# Mutating a nanobody against a PqqD family protein

The target is a PqqD family protein from Bacteroidales, possibly a single domain of it. Its binding site spans strand and loop residues, both nonpolar and polar, and an adjoining helical surface. The binder is a 116-residue nanobody.

Target sequence: MRKRQGFVLRSVCGEQFLIAEGEENIDFGNLVSMNESSVFLWNSIADGQEFTVDTLVDTLLSEYDVPYDKAREDAEDLCNDMLRGGVIVE

Starting nanobody: EVQLVESGGGLVQAGGSLRLFCAASGFDSDYIIMAWLRQAPGKRREWVALIFSNGGIEYADSVKDRFTISRDNAKNTVSLQMNSLKPEDTAIYFCARLKYHGRALWGQGTQVTVSS

Predicted complex (target, then binder):
Amino acid sequence: MRKRQGFVLRSVCGEQFLIAEGEENIDFGNLVSMNESSVFLWNSIADGQEFTVDTLVDTLLSEYDVPYDKAREDAEDLCNDMLRGGVIVE
Amino acid sequence: EVQLVESGGGLVQAGGSLRLFCAASGFDSDYIIMAWLRQAPGKRREWVALIFSNGGIEYADSVKDRFTISRDNAKNTVSLQMNSLKPEDTAIYFCARLKYHGRALWGQGTQVTVSS
Repeated sequence: MRKRQGFVLRSVCGEQFLIAEGEENIDFGNLVSMNESSVFLWNSIADGQEFTVDTLVDTLLSEYDVPYDKAREDAEDLCNDMLRGGVIVE
Repeated sequence: EVQLVESGGGLVQAGGSLRLFCAASGFDSDYIIMAWLRQAPGKRREWVALIFSNGGIEYADSVKDRFTISRDNAKNTVSLQMNSLKPEDTAIYFCARLKYHGRALWGQGTQVTVSS
């Protein structure tokens, strides 16, 4: 998986979202909402970097005190969200 | 599982008012946004009003000062008061909910028709 170009983090009412740069009419059905750990993971991936669910799990376990099963569930959910939202590609 | 059910749609003359209701059934404690969206014939579905779990509120420019979103957490309901209605407000209105790491949950929609 790799990041798609042209997405930025944007704060709205204290919540963060990945939004296409310059987009004013947000597709609510495909909006990718970001909590603190999701923002951290997004920023840990370089443009053009190939990554997997395992890449994200390792990053979560290195920075957060969470069980492996929780880290994996959260990483899988985030990847599925980002694929659905079109902000990453297979 | 949470389900969203809209009500309050109908036919109204221009300049009139309607109040839409969205009831959430089931357990729902971890959302970020409750929203109203609308889809006019031949148009994309577009957001109209947002209410955040932290109390923040946003309106689309086209409805600002005419529409009011409100939430009753005790009843798990969100409402949309629509005043000074225009023919351009004619659409199917949808209630939606967004969580972290998940698809938006949608209601079935309710038709609002504003006659000139």

Residues are numbered sequentially along each chain, without an antibody numbering scheme. All structures and outcomes here are computed predictions, untested by experiment. Each trial mutates the current lead, the best design so far, and is judged against it.

## Trial 1: G102K

Binder Gly102, in CDR3, hydrogen-bonds through its backbone to target Asp81. With G102K, the predicted grip on the target tightens. The lysine forms a salt bridge with target Asp77, and a positive charge probably suits this acidic patch. The variant becomes the current lead.

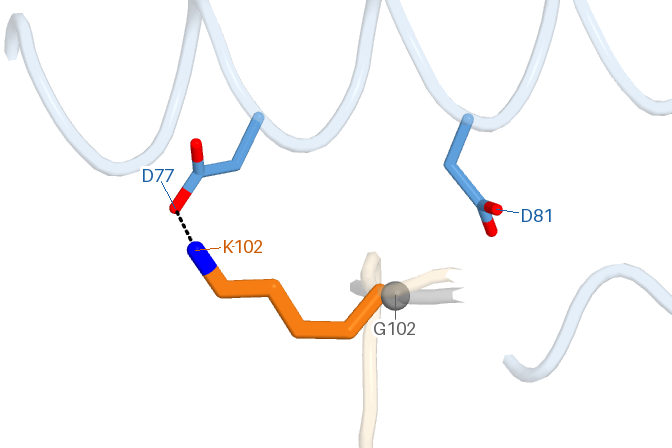
G102K beside target Asp77 and Asp81, with the old side chain gray, the new one orange and target residues blue. In every panel, a dashed line is a polar contact in that particular model; some don't hold up in repeat predictions, and the text doesn't count them.

## Trial 2: L50E and L98Y

Binder Leu50 in CDR2 rests against target Phe28, and Leu98 in CDR3 against target Leu31. The double variant is expected to bind far less tightly than the current lead. The model cannot place it reliably. A charge beside a phenyl ring or the tyrosine's bulk could be responsible.

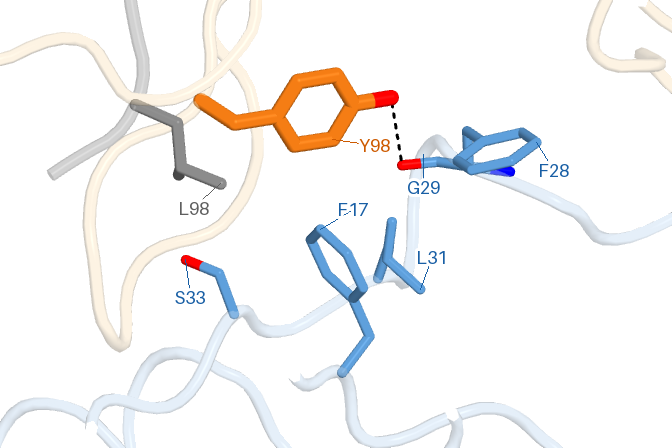
L98Y with target Phe17, Phe28, Leu31 and Ser33.

## Trial 3: L98Q and Y100H

Binder Leu98 contacts target Leu31, while Tyr100, also in CDR3, hydrogen-bonds to target Glu15 and lies along Ser33, Met34 and Asn35. Predicted affinity declines steeply, and no dependable binding geometry emerges. Glutamine is more polar than leucine and histidine shorter than tyrosine, so either might disrupt the fit.

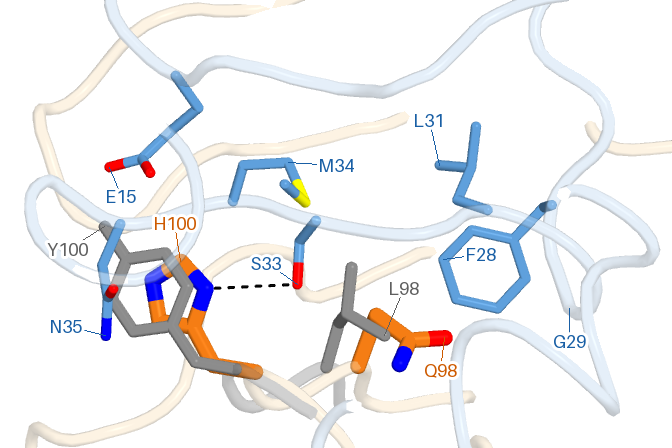
L98Q and Y100H with target Glu15, Leu31 and Ser33 to Asn35.

## Trial 4: I33L

Binder Ile33, in CDR1, packs against target Phe17 and Phe28. The I33L variant shows a predicted loss of affinity. Leucine touches the same rings, so the contacts do not explain the loss. Isoleucine stays.

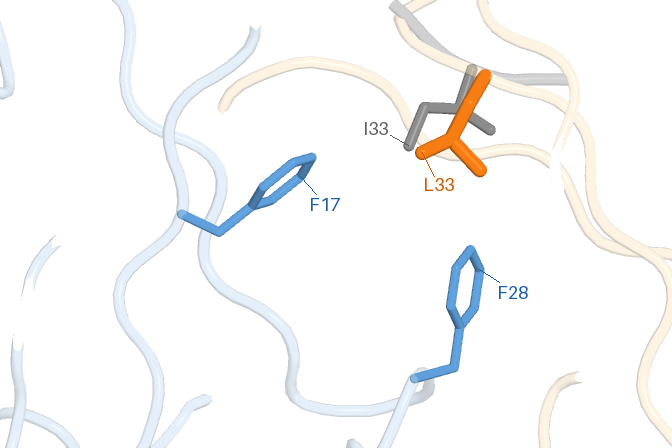
I33L with target Phe17 and Phe28.

## Trial 5: I57M and Y100W

Binder Ile57, in CDR2, grazes target Cys13, and Tyr100 links target Glu15 with Ser33 to Asn35. After both mutations, modelled affinity is greatly reduced, and the binder's placement is uncertain. Tryptophan is larger and lacks the tyrosine hydroxyl, a plausible cause, though I57M may contribute.

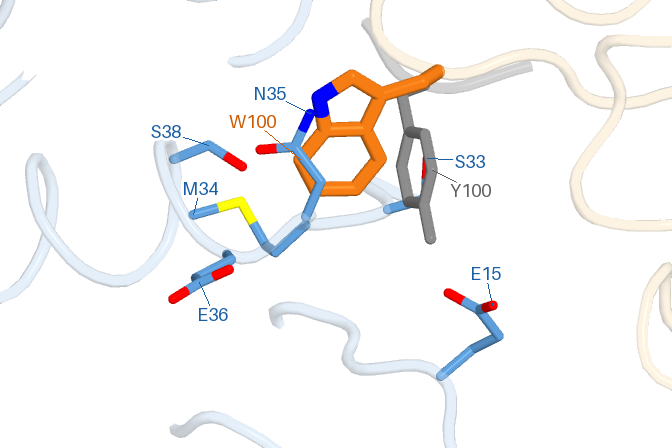
Y100W laid onto the earlier design's pose, with target Glu15 and Ser33 to Asn35.

## Trial 6: I32V and E58K

Binder Ile32, in CDR1, brushes target Glu15, Phe17 and Ser33, while Glu58, in CDR2, contacts target Cys13. Engineered into the current lead, the pair tightens predicted binding. Val32 settles against target Glu15, and Lys58 just reaches target Val12. Closer packing or the charge reversal near an acidic strand may help, but their effects cannot be separated. Both are carried forward.

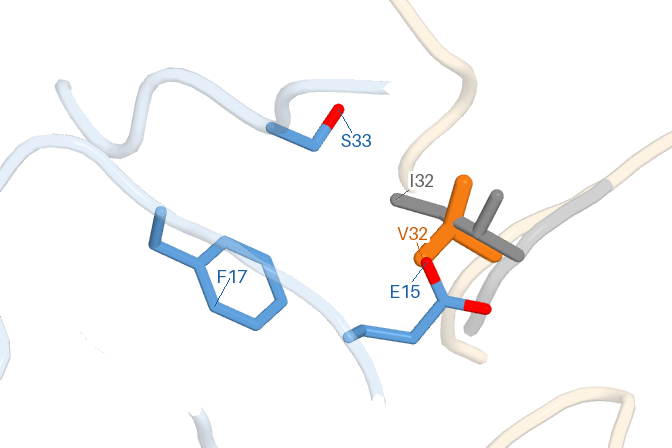
I32V with target Glu15, Phe17 and Ser33.

## Trial 7: H101I

Binder His101, in CDR3, hydrogen-bonds to target Ser38 and packs against it, Asp77 and Leu78. With H101I, the modelled grip loosens sharply. Isoleucine contacts target Ser38, Leu78 and Asp81, and its backbone bonds to that of Ser33, but the Ser38 hydrogen bond is gone. This partly polar niche seems to need more than nonpolar bulk.

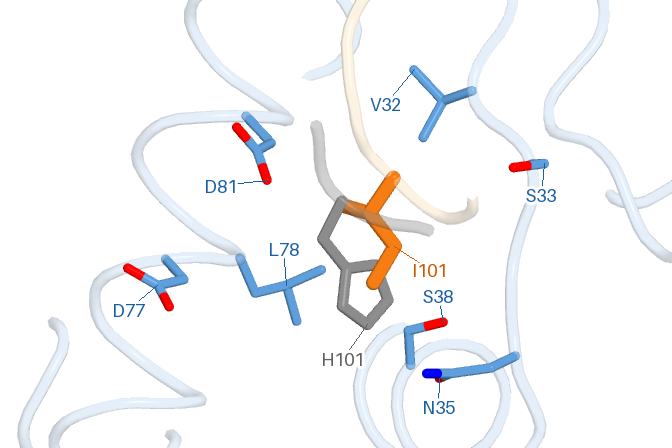
H101I with target Ser33, Ser38, Leu78 and Asp81.

## Trial 8: K58W

Binder Lys58 lightly touches target Val12. The K58W variant is predicted to bind much less tightly. Tryptophan only skims target Val12 and Cys13. Elsewhere, binder Trp47 gains contact with target Phe28 while Ile33 and Ala35 lose it, suggesting that the large ring disturbs packing some distance away.

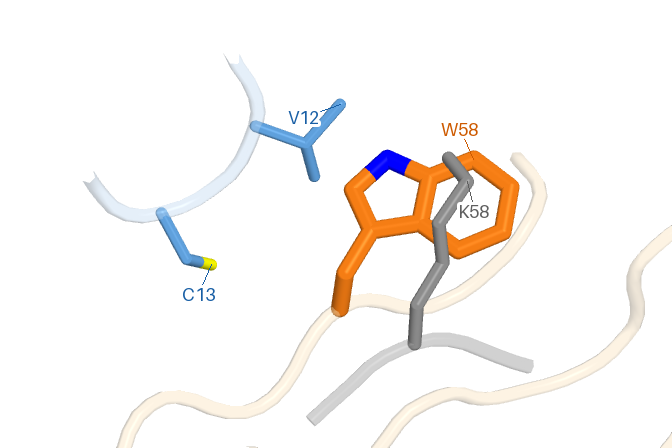
K58W with target Val12 and Cys13.

## Trial 9: I33Q

Binder Ile33 sits against target Phe17 and Phe28. The prediction for I33Q is a steep decline in affinity. Glutamine makes only glancing contact with target Glu15 and Ser33, and the whole binder shifts. Its Ala35 and Leu37 leave target Phe28, while its Trp47 meets target Val12 and Cys13. A polar amide appears poorly suited to these aromatic rings.

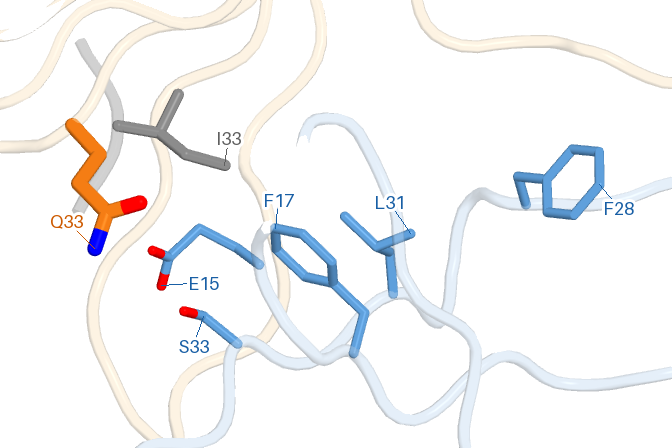
I33Q with target Glu15, Phe17, Phe28 and Ser33.

## Trial 10: I57V and K102R

Binder Ile57 grazes target Cys13, and Lys102 pairs with target Asp77. This variant gives a computed affinity loss. Val57 keeps its light contact and binder Val32 gains target Phe17, but Arg102 merely brushes target Asp81 and Arg84. The missing salt bridge is the likelier cause: keeping a charge need not keep its pairing.

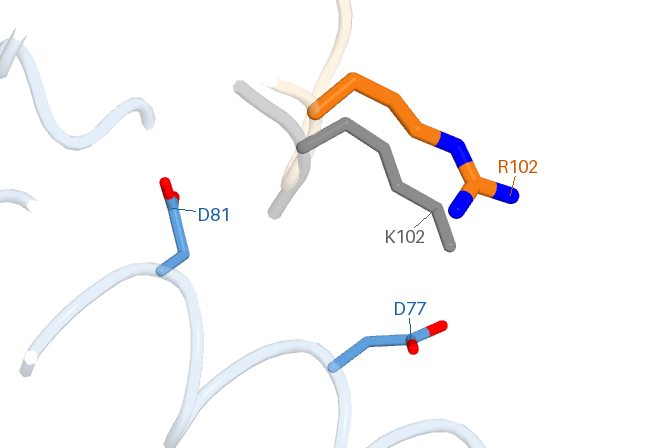
K102R with target Asp77 and Asp81.

## Trial 11: Y100V

Binder Tyr100 bonds to target Glu15 and covers Ser33 to Asn35. Predicted affinity after Y100V is severely reduced, with no trustworthy arrangement of the complex. This mutation isolates the tyrosine's importance. Valine presumably can neither cover the loop nor replace the hydrogen bond.

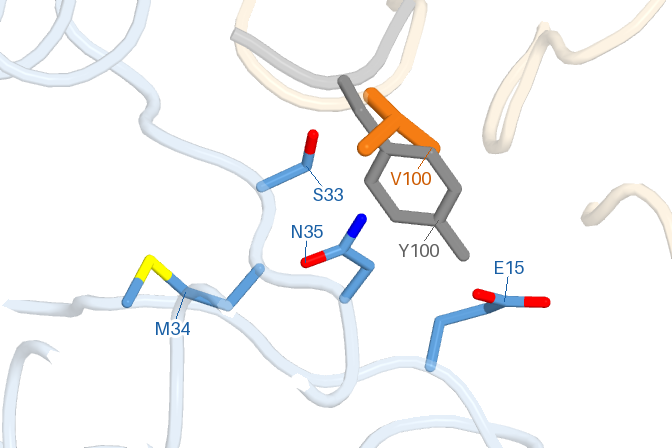
Y100V with target Glu15 and Ser33 to Asn35.

## Trial 12: L50I

Binder Leu50 contacts target Phe28. Introduced into the current lead, L50I greatly loosens predicted binding, and the model finds no convincing fit. Since both residues are hydrophobic, shape is the probable issue: isoleucine branches closer to the backbone.

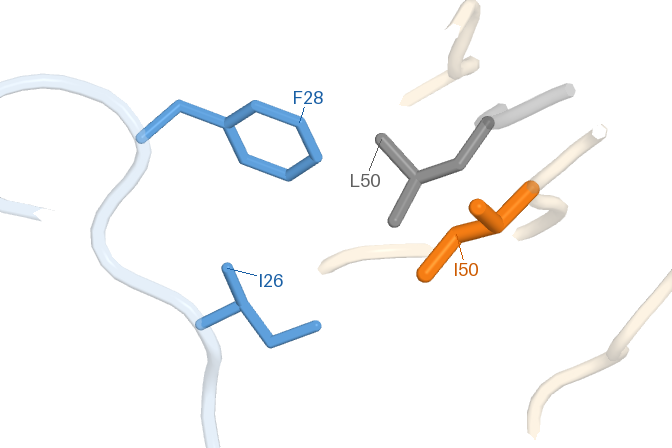
L50I with target Ile26 and Phe28.

## Trial 13: I33L and L50M

Binder Ile33 touches target Phe17 and Phe28, and Leu50 also meets Phe28. With both mutations, the predicted grip tightens. Leu33 and Met50 keep the same partners, so the contacts alone offer no explanation. I33L by itself was unfavorable in an earlier lead; flexible methionine may help in its own right or make room for leucine. Both mutations join the current lead.

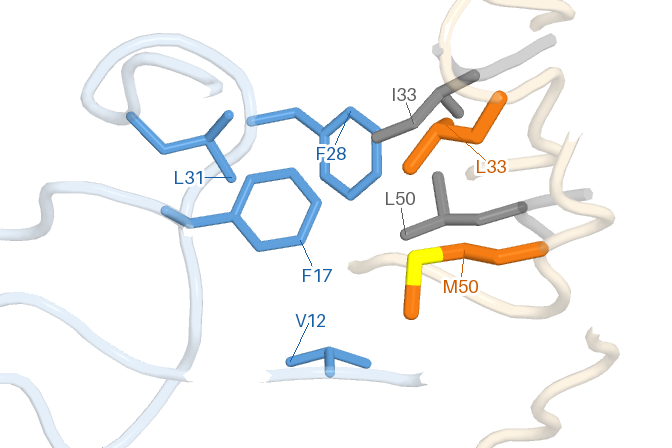
I33L and L50M with target Val12, Phe17, Phe28 and Leu31.

## Trial 14: G56R and Y100F

Binder Gly56, in CDR2, just touches target Cys13, while Tyr100 contacts target Glu15 and Ser33 to Asn35. The double variant is expected to bind far less tightly. Arg56 packs against Cys13, and Phe100 still covers the target loop but loses Glu15. The missing hydroxyl is a likely cause, although replacing a flexible glycine could also be costly.

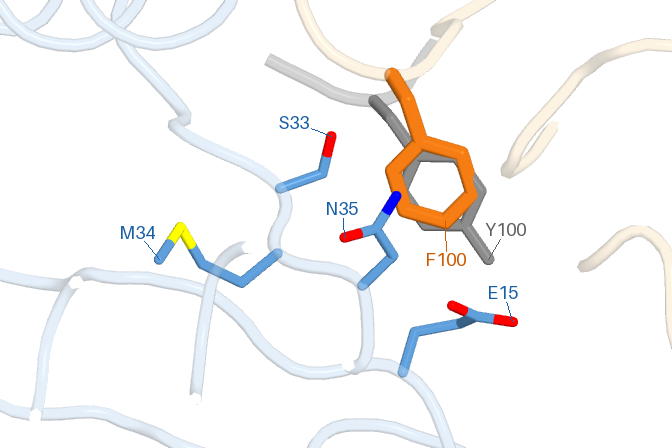
Y100F with target Glu15 and Ser33 to Asn35.

## Trial 15: L33I and R103L

Binder Leu33 lies against target Phe17 and Phe28, and Arg103, in CDR3, skims target Arg84. Modelled affinity declines from the current lead. Ile33 retains both rings and Leu103 packs against Arg84, so no lost contact accounts for this. The result fits a preference for Leu33 alongside Met50, but R103L confounds the comparison.

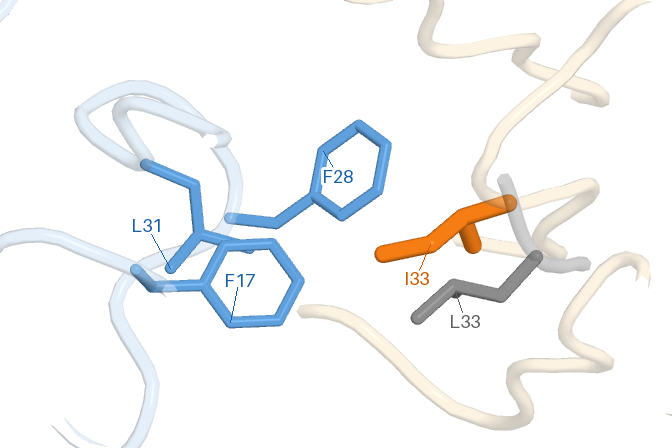
L33I with target Phe17, Phe28 and Leu31.

## Trial 16: L98R and K102T

In the current lead, binder Leu98 contacts target Phe17 and Ser33, and Lys102 now pairs with target Asp81. The variant suffers a large predicted affinity loss. Arg98 takes over the Asp81 salt bridge, touches target Phe28 and bonds to the Leu31 backbone, while Thr102 makes little contact. Binder Arg103 also comes close to target Arg84. That repulsion, or a charge in nonpolar surroundings, may outweigh the new bonds.

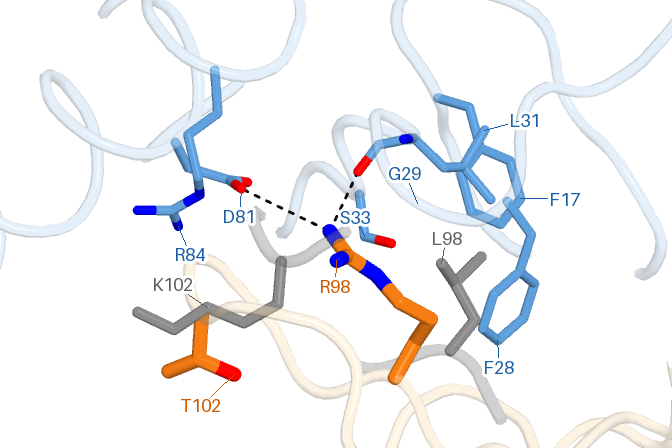
L98R and K102T with target Phe17, Phe28, Leu31, Asp81 and Arg84.

## Trial 17: A35G and F52Y

Binder Ala35, in CDR1, touches target Phe28, and Phe52, in CDR2, packs against target Val12, Cys13, Glu15 and Phe17. Computed affinity after these mutations is greatly reduced. Gly35 has no stable contact, binder Leu33 also loses Phe28, and Tyr52 trades broad packing for a hydrogen bond to Glu15. That bond probably cannot repay the lost packing, though neither mutation is tested alone.

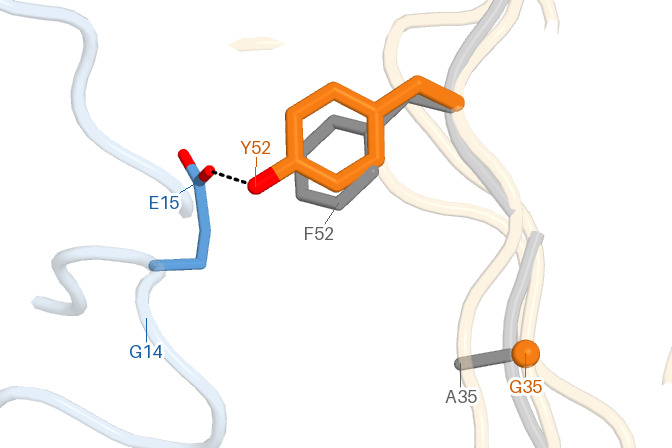
A35G and F52Y with target Gly14 and Glu15, the old binder laid onto the new pose.

## The resulting design

The best design is that of trial 13, carrying I32V, I33L, L50M, E58K and G102K. It is predicted to bind far better than the starting nanobody, with moderate confidence in the modelled interface.

Final nanobody: EVQLVESGGGLVQAGGSLRLFCAASGFDSDYVLMAWLRQAPGKRREWVAMIFSNGGIKYADSVKDRFTISRDNAKNTVSLQMNSLKPEDTAIYFCARLKYHKRALWGQGTQVTVSS

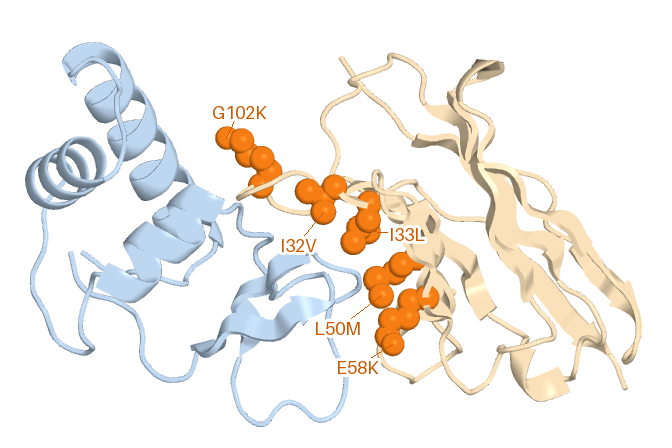
The final complex, with the target pale blue, the binder pale orange and the changed side chains as orange spheres.

## What this target wants from a binder

The predictions favor closely fitted nonpolar side chains around target Phe28, supplied by binder Leu33, Ala35, Leu37, Met50 and Trp106. Binder Leu33, Phe52 and Leu98 cover target Phe17, with Phe52 extending to Val12, Cys13 and Glu15. Shape matters here, and Leu33 is favored only in the design that also has Met50.

Among polar contacts, they favor binder Tyr100 for its ring and its bond to target Glu15, His101 for its bond to target Ser38, and Lys102 for pairing with target Asp77 or Asp81. Binder Val32 and Lys58 are supported as a pair.

The predictions argue against glutamine at binder position 33, isoleucine at 50 or 101, tryptophan at 58, and any tested replacement of Tyr100. More tentatively, since these changes came in pairs, they discourage replacing Leu98 or Lys102 and trading nonpolar packing for new polar bonds.